User: The target is a bacterial HTH cro/C1-type domain-containing protein.

Target sequence: MQIGKVVAIRIEQLCRQHGMTLNKLGTVSGVTQSTLYNIVSGASKNPTVSTVKKICDGLDISIVEFFDDDLFQNLEQEIE

Starting antibody Fv: VH: QITLKESGPTLVKPTQTLTLTCTVSGFSLSDYFVHWIRQPPGKALEWLGVIINKGYEGYNAAFMSRLTITKDNSKNQVVLTMNNMDPVDTATYYCARDLDGRPNIAYWGQGTLVTVSS VL: DIQMTQSPSSLSASVGDRVTITCKASQDIDDDLAWYQQKPGKAPKLLIYDASTLQTGVPDRFSGSGYGTDFTFTISSLQPEDIATYFCQQVWIDSSTFGQGTKLEIK

The two are predicted to dock like this:
């Protein structure tokens, strides 16, 4: 599975686990609705590390915790 | 060729549970958001909720306690379940899809009128 | 829990007139506002999103402006086919509120 799709799924999981709406996540992370929509819809295939860090800050988790999930075990190779 | 079509009962008794099915074609449910919106006769549109990608749901707070949206990608169906129906819930119910790259609602079903009465 | 207030609730105008409808949000929504046209017995049609961006296929006599809480929808030269009810909508990724609508008639 491609990294962008896995990041989108992880964000949805974490919102559910924290009882946080996607809109509230955008607000507390300082990420625009458009940017967050593009990530979770899959329209943005390569979210930046900075954007992921902002999301982590909004969720009050570490970037290590964000990536500490089995979702990231079988990613497709990025180099072609 | 993007289409959405609502189906289900047109008459429901008070206290019963409404179940409506939105059948879609021309797009994949795994790639787009599906919303439910209703419109009481002669009144404003009311947004009910949305289901996205892997089944994350957002609901209008006013309906959240009695509203469930689910989907089955293999059947191209999104299902609205609304418990404890009351005559004030009489409305035309729409399912609709988001715009490409935007959360805006662009593709609407024709709607189905649901009447709640004894 | 955002409230969207449209004014006027109805208006009547002549063909060729400039028509203006306003929408006020109960809190700052940046430019996360859309405008819809609804003809009797039909589903709404998206005209404008992001407060001012015209949807594909919509005539350029339609326009929108605003940011924050105060938004304006304009038809620069009213046509007979523009008879409809117009709605504003606050739209976020997983929540939305519609305005109460403005019924537009041709006199």
């Amino acid at each position: 599975m491609q990294i962008g799709k896995v990041v989108a799924i992880r964000i949805e999981q974490l919102c559910r686990q924290h009882g946080m709406t996607l809109n509230k996540l955008g607000t507390v992370s300082g990420v625009t609705q458009s940017t967050l929509y593009n990530i979770v819809s899959g329209a943005s295939k390569n979210p930046t590390v900075s954007t992921v860090k902002k999301i982590c800050d909004g969720l009050d988790i570490s970037i290590v915790e964000f990536f500490d999930d089995d979702l990231f075990q079988n990613l497709e190779q990025e180099i072609e | 060729q993007i289409t959405l079509k609502e189906s289900g009962p047109t008459l429901v008794k008070p206290t019963q549970t409404l179940t409506l099915t939105c059948t879609v074609s021309g797009f994949s449910l795994s790639d787009y958001f599906v919303h439910w919106i209703r419109q009481p006769p002669g009144k404003a549109l009311e947004w009910l909720g949305v289901i996205i990608n892997k089944g994350y749901e957002g609901y209008n707070a006013a309906f959240m306690s009695r509203l469930t949206i689910t989907k089955d990608n293999s059947k191209n169906q999104v299902v609205l379940t609304m418990n404890n129906m009351d005559p004030v819930d009489t409305a035309t119910y729409y399912c609709a899809r988001d715009l490409d790259g935007r959360p805006n609602i662009a593709y609407w079903g024709q709607g189905t009128l649901v009447t709640v009465s004894s | 829990d955002i409230q969207m207030t449209q004014s006027p609730s109805s208006l009547s105008a002549s063909v060729g007139d400039r028509v203006t409808i306003t929408c006020k949000a109960s809190q700052d929504i940046d430019d996360d506002l859309a405008w819809y046209q609804q003809k009797p017995g039909k589903a709404p049609k998206l005209l404008i999103y992001d407060a001012s961006t015209l949807q594909t296929g919509v005539p350029d006599r339609f326009s929108g402006s605003g940011y924050g809480t105060d938004f304006t929808f304009t038809i620069s030269s009213l046509q007979p086919e523009d008879i409809a009810t117009y709605f504003c909508q606050q739209v976020w990724i997983d929540s939305s509120t519609f305005g109460q609508g403005t019924k537009l008639e041709i006199k």

All structures and outcomes here come from computational prediction, with nothing measured in an assay.

Hypothetically, with each chain numbered sequentially, would tyrosine in place of heavy Ile52 and histidine in place of light Asp32 make binding worse or better?

Expert: Worse, by prediction. Neither the starting design nor this mutant can be placed reliably on the target, so contacts cannot explain why. The starting design remains the template, the best design so far.

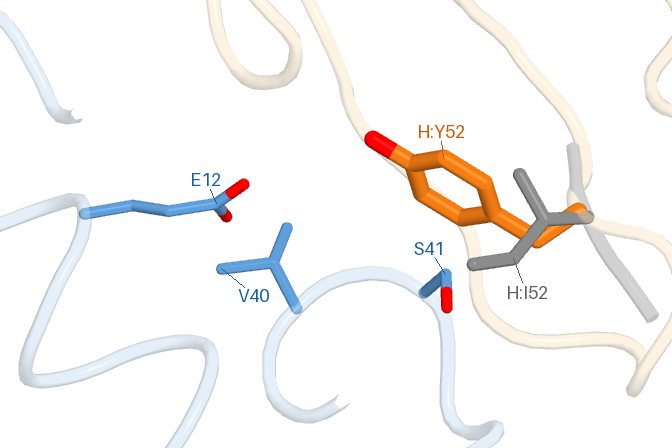
Tyrosine in place of heavy Ile52 near target Glu12, Val40 and Ser41, with the old binder overlaid on the new pose, old side chain gray, new orange and target residues blue. Dashes in these pictures mark polar contacts in a single prediction; the discussion ignores those that don't recur across predictions.

User: Is aspartate in place of light Ile93 bad news for binding?

Expert: Yes, predicted binding suffers. A hydrophobic side chain in CDR-L3 becomes charged, but both poses are too uncertain to say what it meets.

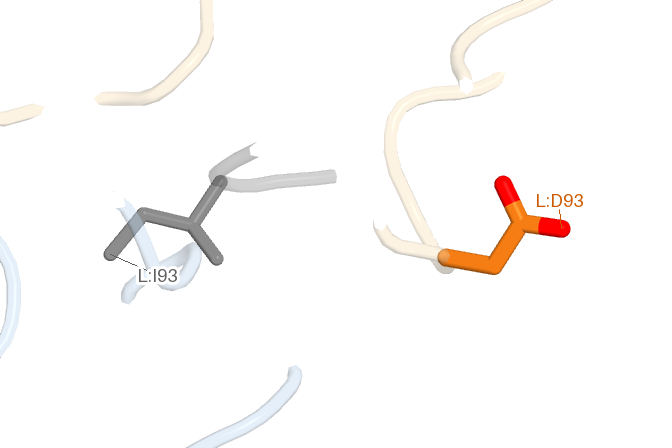
Aspartate in place of light Ile93, old binder overlaid, with no target residue close enough to draw.

User: What's the outcome of histidine in place of light Ile93 and threonine in place of light Asp94?

Expert: A reduction in predicted binding. These neighboring CDR-L3 changes leave the pose unresolved, with no dependable contacts to interpret.

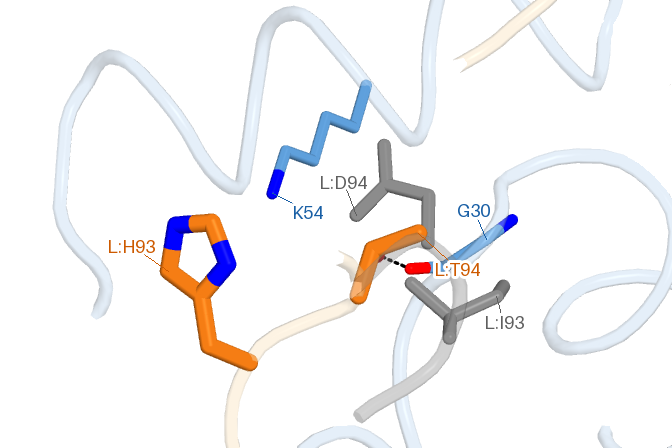
Histidine and threonine in place of light Ile93 and Asp94, old binder overlaid, near target Gly30 and Lys54.

User: Would glycine in place of light Trp92 make binding worse or better?

Expert: Far better, by prediction. The antibody now takes a defined pose, with this CDR-L3 glycine just brushing target Asn23 and Gln33. Since glycine offers so little contact, the likely benefit is removing a bulky ring that keeps the loop from seating. This mutant becomes the template.

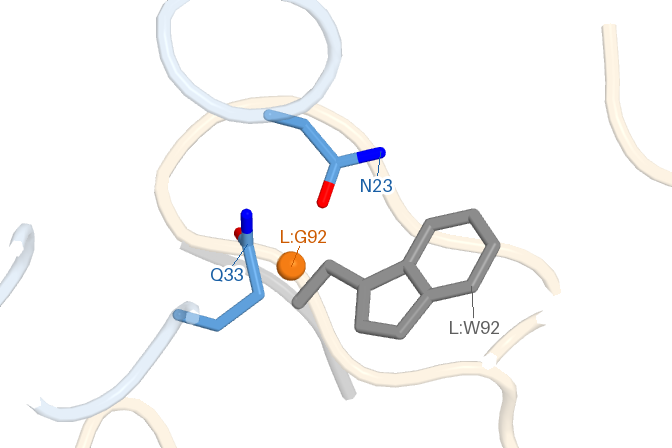
Glycine in place of light Trp92, beside target Asn23 and Gln33.

User: Is methionine in place of heavy Gly101, with tyrosine in place of light Asp94, bad news?

Expert: Yes, predicted binding suffers badly, and the pose becomes uncertain. In the template, heavy Gly101 in CDR-H3 only grazes target Ser34, Tyr37 and Asn38. Light Asp94 rests against target Thr21 and Leu22 and hydrogen-bonds to the backbone of Leu22 and Asn23. Aspartate suits backbone NH groups, so losing it is a plausible cause, though the changes are not separated.

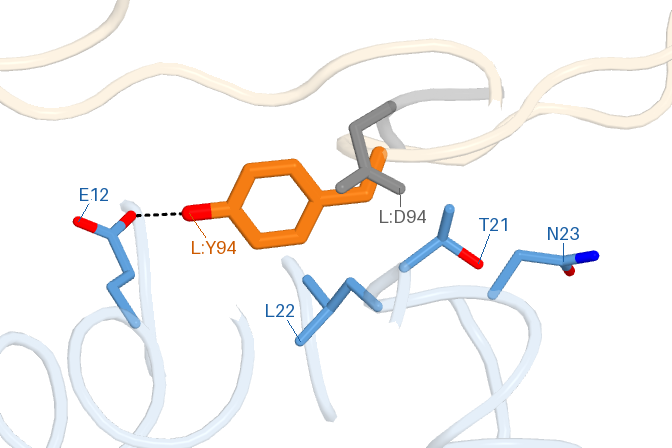
Tyrosine in place of light Asp94, near target Thr21, Leu22 and Asn23.

User: What comes of phenylalanine in place of heavy Lys54 and asparagine in place of light Asp32?

Expert: A large predicted improvement. The CDR-H2 lysine has no stable contact, whereas phenylalanine lies against target Lys5, Ala8, Ile9 and Gly42, whose nonpolar portions suit a ring. Light position 32, in CDR-L1, meets target Gln33 either way. Heavy Asn53 moves its hydrogen bond from target Glu12 to Ser41, light Val91 gains one to target Gln33, and heavy Gly55 loses one to target Arg16. Neither change can be credited alone, and both enter the template.

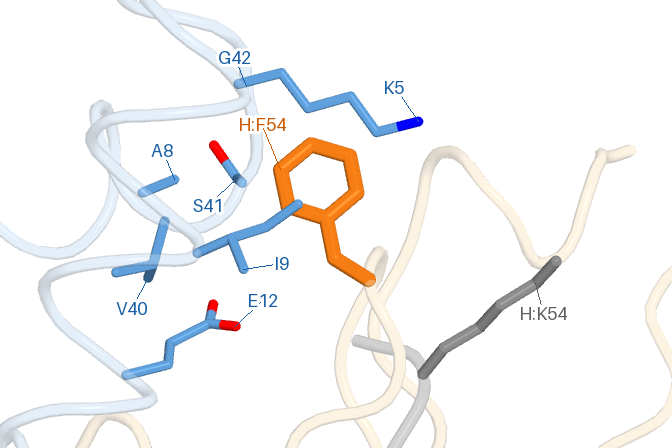
Phenylalanine in place of heavy Lys54, near target Lys5, Ala8, Ile9 and Gly42.

User: Hypothetically, would aspartate in place of heavy Asn53 weaken binding or strengthen it?

Expert: Weaken it, the prediction says. Asparagine sits against target Ser41 and hydrogen-bonds to its backbone, while aspartate merely skims target Glu12. Aspartate lacks the amide's hydrogen-bond donor, which may be the reason. Some contacts form elsewhere, but heavy Phe54 loses target Ala8 and Gly42.

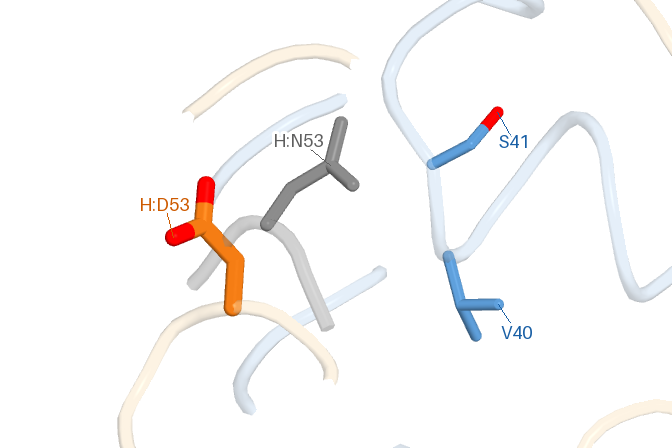
Aspartate in place of heavy Asn53, near target Val40 and Ser41.

User: Is serine in place of heavy Arg102, with aspartate in place of light Gly92, bad news?

Expert: Yes, modelled binding drops. Serine keeps the CDR-H3 backbone hydrogen bond to target Tyr37, and aspartate adds a bond to target Asn23. However, light Asn32 loses target Gln33, and CDR-H2 gives up contacts with target Gly42 and Arg16 while gaining Glu12. The new bond apparently cannot offset the rearrangement, whichever change causes it.

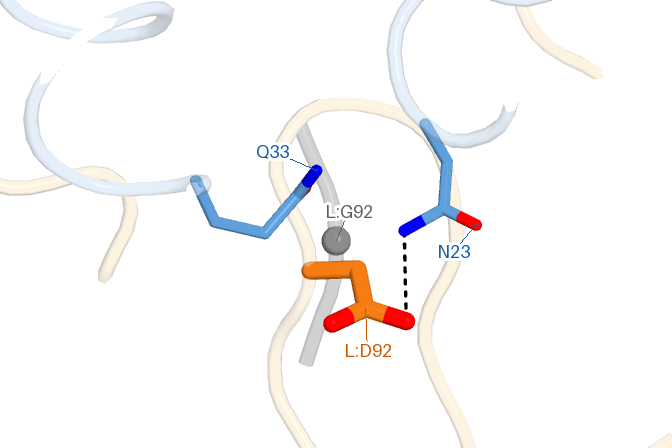
Aspartate in place of light Gly92, beside target Asn23 and Gln33.

User: What's the outcome of aspartates in place of both heavy Asn53 and heavy Arg102?

Expert: A large reduction in predicted binding. The bond to target Ser41 disappears again, and heavy position 102 also loses its backbone bond to target Tyr37. The drop exceeds that from heavy Asp53 alone, suggesting that the second aspartate adds harm, perhaps by displacing the loop.

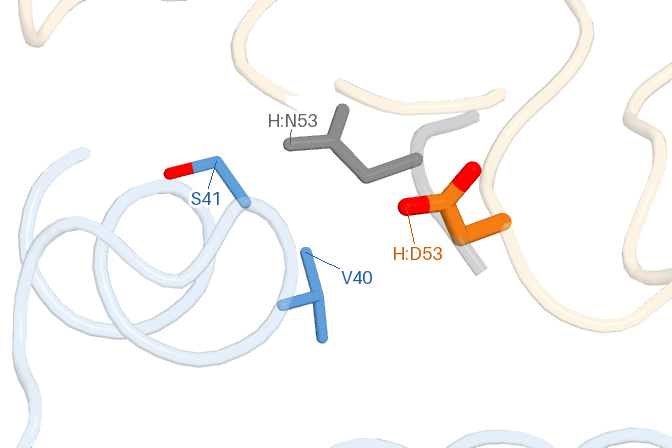
Aspartate in place of heavy Asn53, shown with target Val40 and Ser41.

User: Would valine in place of heavy Gly101 make binding worse or better?

Expert: Worse, as modelled. Glycine lightly touches target Tyr37 and Asn38. Valine reaches target Ala43, but heavy Phe54 loses target Gly42 and heavy Tyr56 loses target Arg16. Branching so near the backbone may constrain how the loop sits.

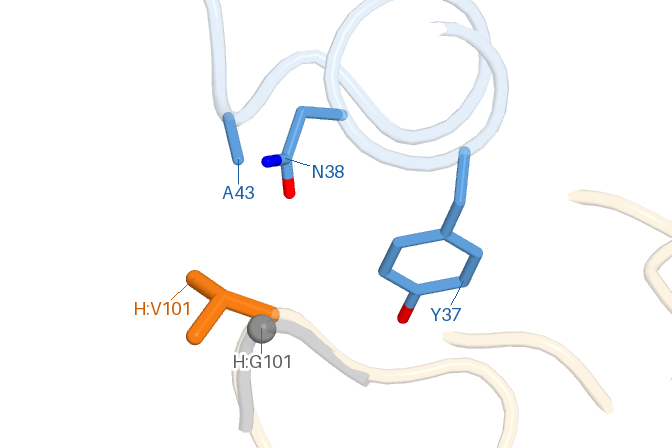
Valine in place of heavy Gly101, near target Tyr37, Asn38 and Ala43.

User: Frankly, is threonine in place of heavy Arg102 bad news?

Expert: No, the prediction is neutral. The bond to target Tyr37 uses the binder's backbone and survives, so arginine's long, charged side chain seems dispensable. Extra hydrogen bonds elsewhere, to target Arg16, Asn23 and Gln33, bring no clear benefit, and the template keeps arginine.

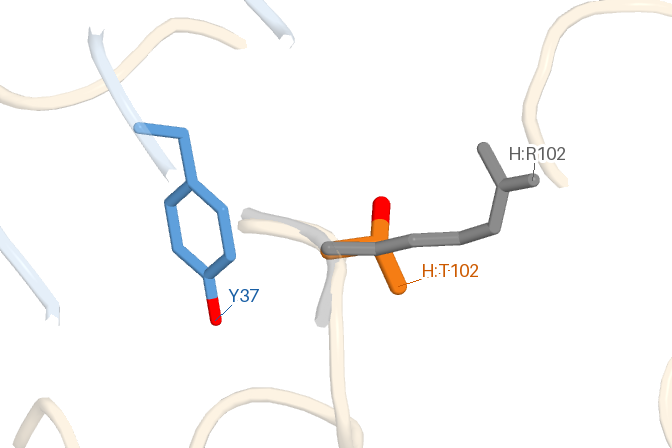
Threonine in place of heavy Arg102, beside target Tyr37.

User: What's the outcome of leucine in place of heavy Ile52 and glutamate in place of heavy Pro103?

Expert: An improvement in predicted binding. Leucine covers target Val40 as isoleucine does. In CDR-H3, glutamate preserves proline's packing against target Gln33 and Tyr37 and adds a hydrogen bond to Gln33, whose amide is a natural partner for a carboxylate. Heavy Glu57 gains a backbone bond to target Arg16 and light Ser95 settles against target Asn23, while heavy Phe54 leaves target Gly42. The new bonds may explain the gain, but neither change is isolated. Both join the template.

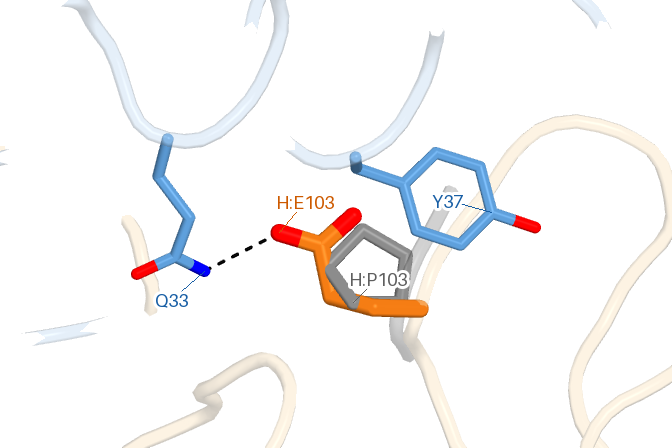
Glutamate in place of heavy Pro103, beside target Gln33 and Tyr37.

User: Would valine in place of heavy Tyr56 and histidine in place of light Gly92 hurt binding or help it?

Expert: They are predicted to hurt it greatly. The CDR-H2 tyrosine spans target Glu12, Arg16 and Leu22, and the shorter valine misses Leu22. Histidine finds no lasting contact where glycine brushes target Asn23 and Gln33. The pose shifts, and heavy Glu57 and Glu103 lose their hydrogen bonds. Lost reach in one loop and added bulk in the other could both contribute.

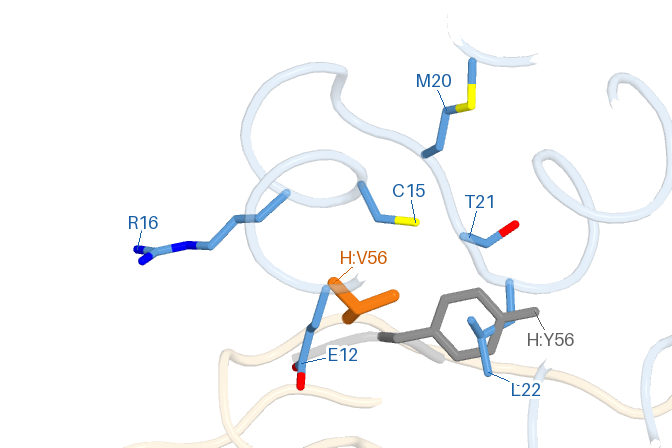
Valine in place of heavy Tyr56, old binder overlaid, near target Glu12, Arg16 and Leu22.

User: Is arginine in place of heavy Gly101 bad news?

Expert: No, predicted binding is about the same. Like glycine, arginine only skims target Tyr37 and Asn38, while heavy Phe54 regains target Gly42. Size alone is therefore unlikely to explain valine's result here. The template keeps glycine.

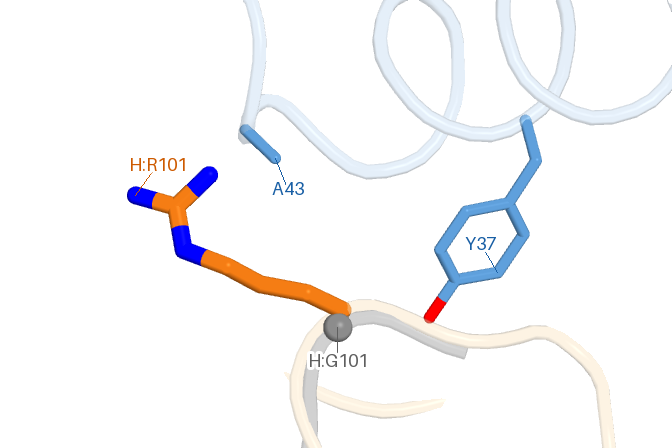
Arginine in place of heavy Gly101, near target Tyr37 and Ala43.

User: What's the binding outcome of serine in place of light Ile93?

Expert: A large predicted reduction. Isoleucine nestles among target Leu22, Gln33, Leu36 and Tyr37, with its backbone bonded to target Asn23. Small, polar serine probably cannot fill that largely hydrophobic site, and this change alone leaves no reliable pose.

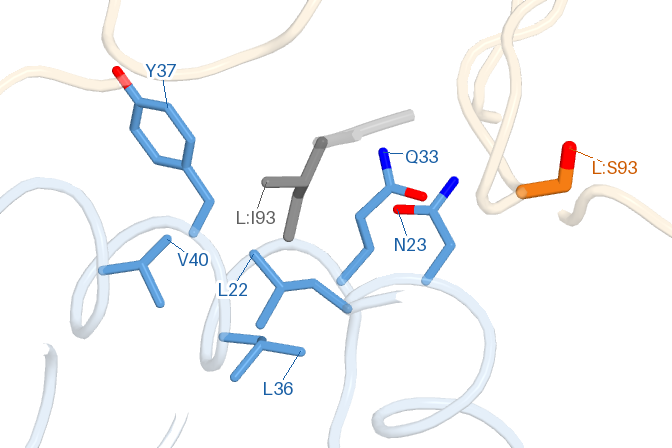
Serine in place of light Ile93, overlaid on the template's pose, near target Leu22, Gln33, Leu36 and Tyr37.

User: Would serine in place of heavy Tyr56 and phenylalanine in place of heavy Arg102 make binding worse or better?

Expert: Far worse, by prediction. The template has tyrosine across target Glu12, Arg16 and Leu22 and the arginine's backbone bonded to target Tyr37, but the mutant cannot be placed with confidence. Since threonine can replace that arginine, losing the tyrosine ring is a plausible cause, although phenylalanine may do its own harm.

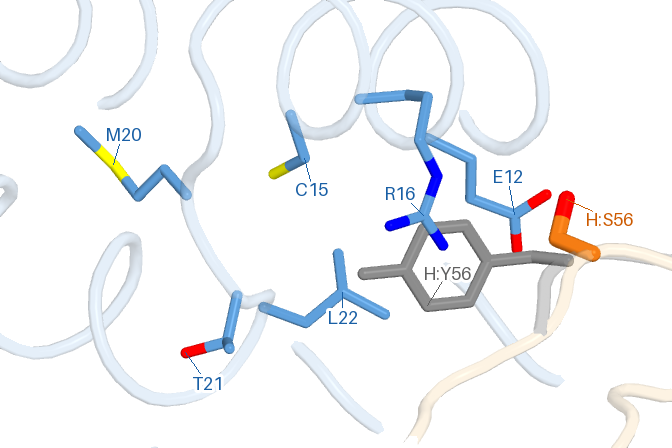
Serine in place of heavy Tyr56, overlaid on the template's pose, near target Glu12, Arg16 and Leu22.

User: Are leucines in place of heavy Glu103 and light Val91 bad news?

Expert: Yes, computed binding suffers. Heavy Leu103 still lies against target Gln33 and Tyr37, but its side chain cannot hydrogen-bond. Light Leu91, in CDR-L3, loses valine's backbone bond to target Gln33. Light Ile93 switches its backbone bond from target Asn23 to Gln33, and light Asn32 and heavy Glu57 lose contacts. A disturbed polar network is the likely cost, with each change's share unknown.

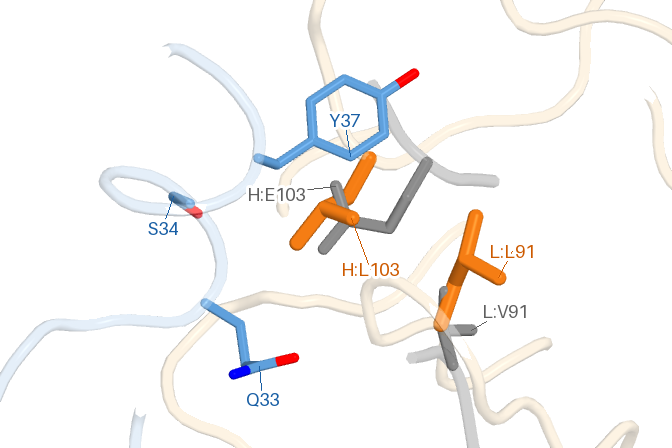
Leucines in place of heavy Glu103 and light Val91, near target Gln33, Ser34 and Tyr37.

User: Which design ranks highest, and what does this target want from a binder?

Expert: The template carrying heavy Leu52, Phe54 and Glu103 with light Asn32 and Gly92, which is predicted to bind far better than the start.

Its sequence: VH: QITLKESGPTLVKPTQTLTLTCTVSGFSLSDYFVHWIRQPPGKALEWLGVILNFGYEGYNAAFMSRLTITKDNSKNQVVLTMNNMDPVDTATYYCARDLDGRENIAYWGQGTLVTVSS VL: DIQMTQSPSSLSASVGDRVTITCKASQDIDDNLAWYQQKPGKAPKLLIYDASTLQTGVPDRFSGSGYGTDFTFTISSLQPEDIATYFCQQVGIDSSTFGQGTKLEIK

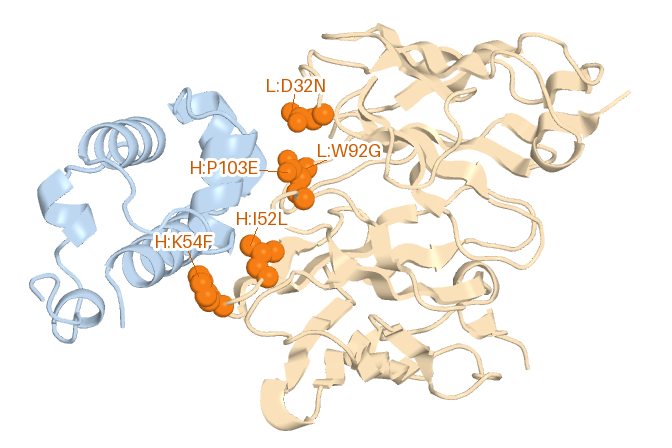
The whole final complex, target pale blue and binder pale orange, with side chains that differ from the start as orange spheres.

The predictions favor a hydrophobic side chain at light 93, set among target Leu22, Leu36 and Tyr37, with glycine beside it at light 92. They also favor asparagine at heavy 53 for the backbone of target Ser41. Single changes support all three.

Paired changes suggest aromatic rings at heavy 54, against target Lys5, Ala8 and Ile9, and at heavy 56, across target Glu12, Arg16 and Leu22. They also point to carboxylates at heavy 103, for target Gln33, and light 94, for the backbone of target Leu22 and Asn23. In the final model, aliphatic heavy Leu52 covers target Val40, while heavy Phe33, Asp98 and the Arg102 backbone all engage target Tyr37.

Arginine at heavy 101 and threonine at heavy 102 appear tolerated. The predictions disfavor bulk at light 92, polar replacements at light 93, small residues at heavy 56, valine at heavy 101, and aspartate at heavy 53 or 102.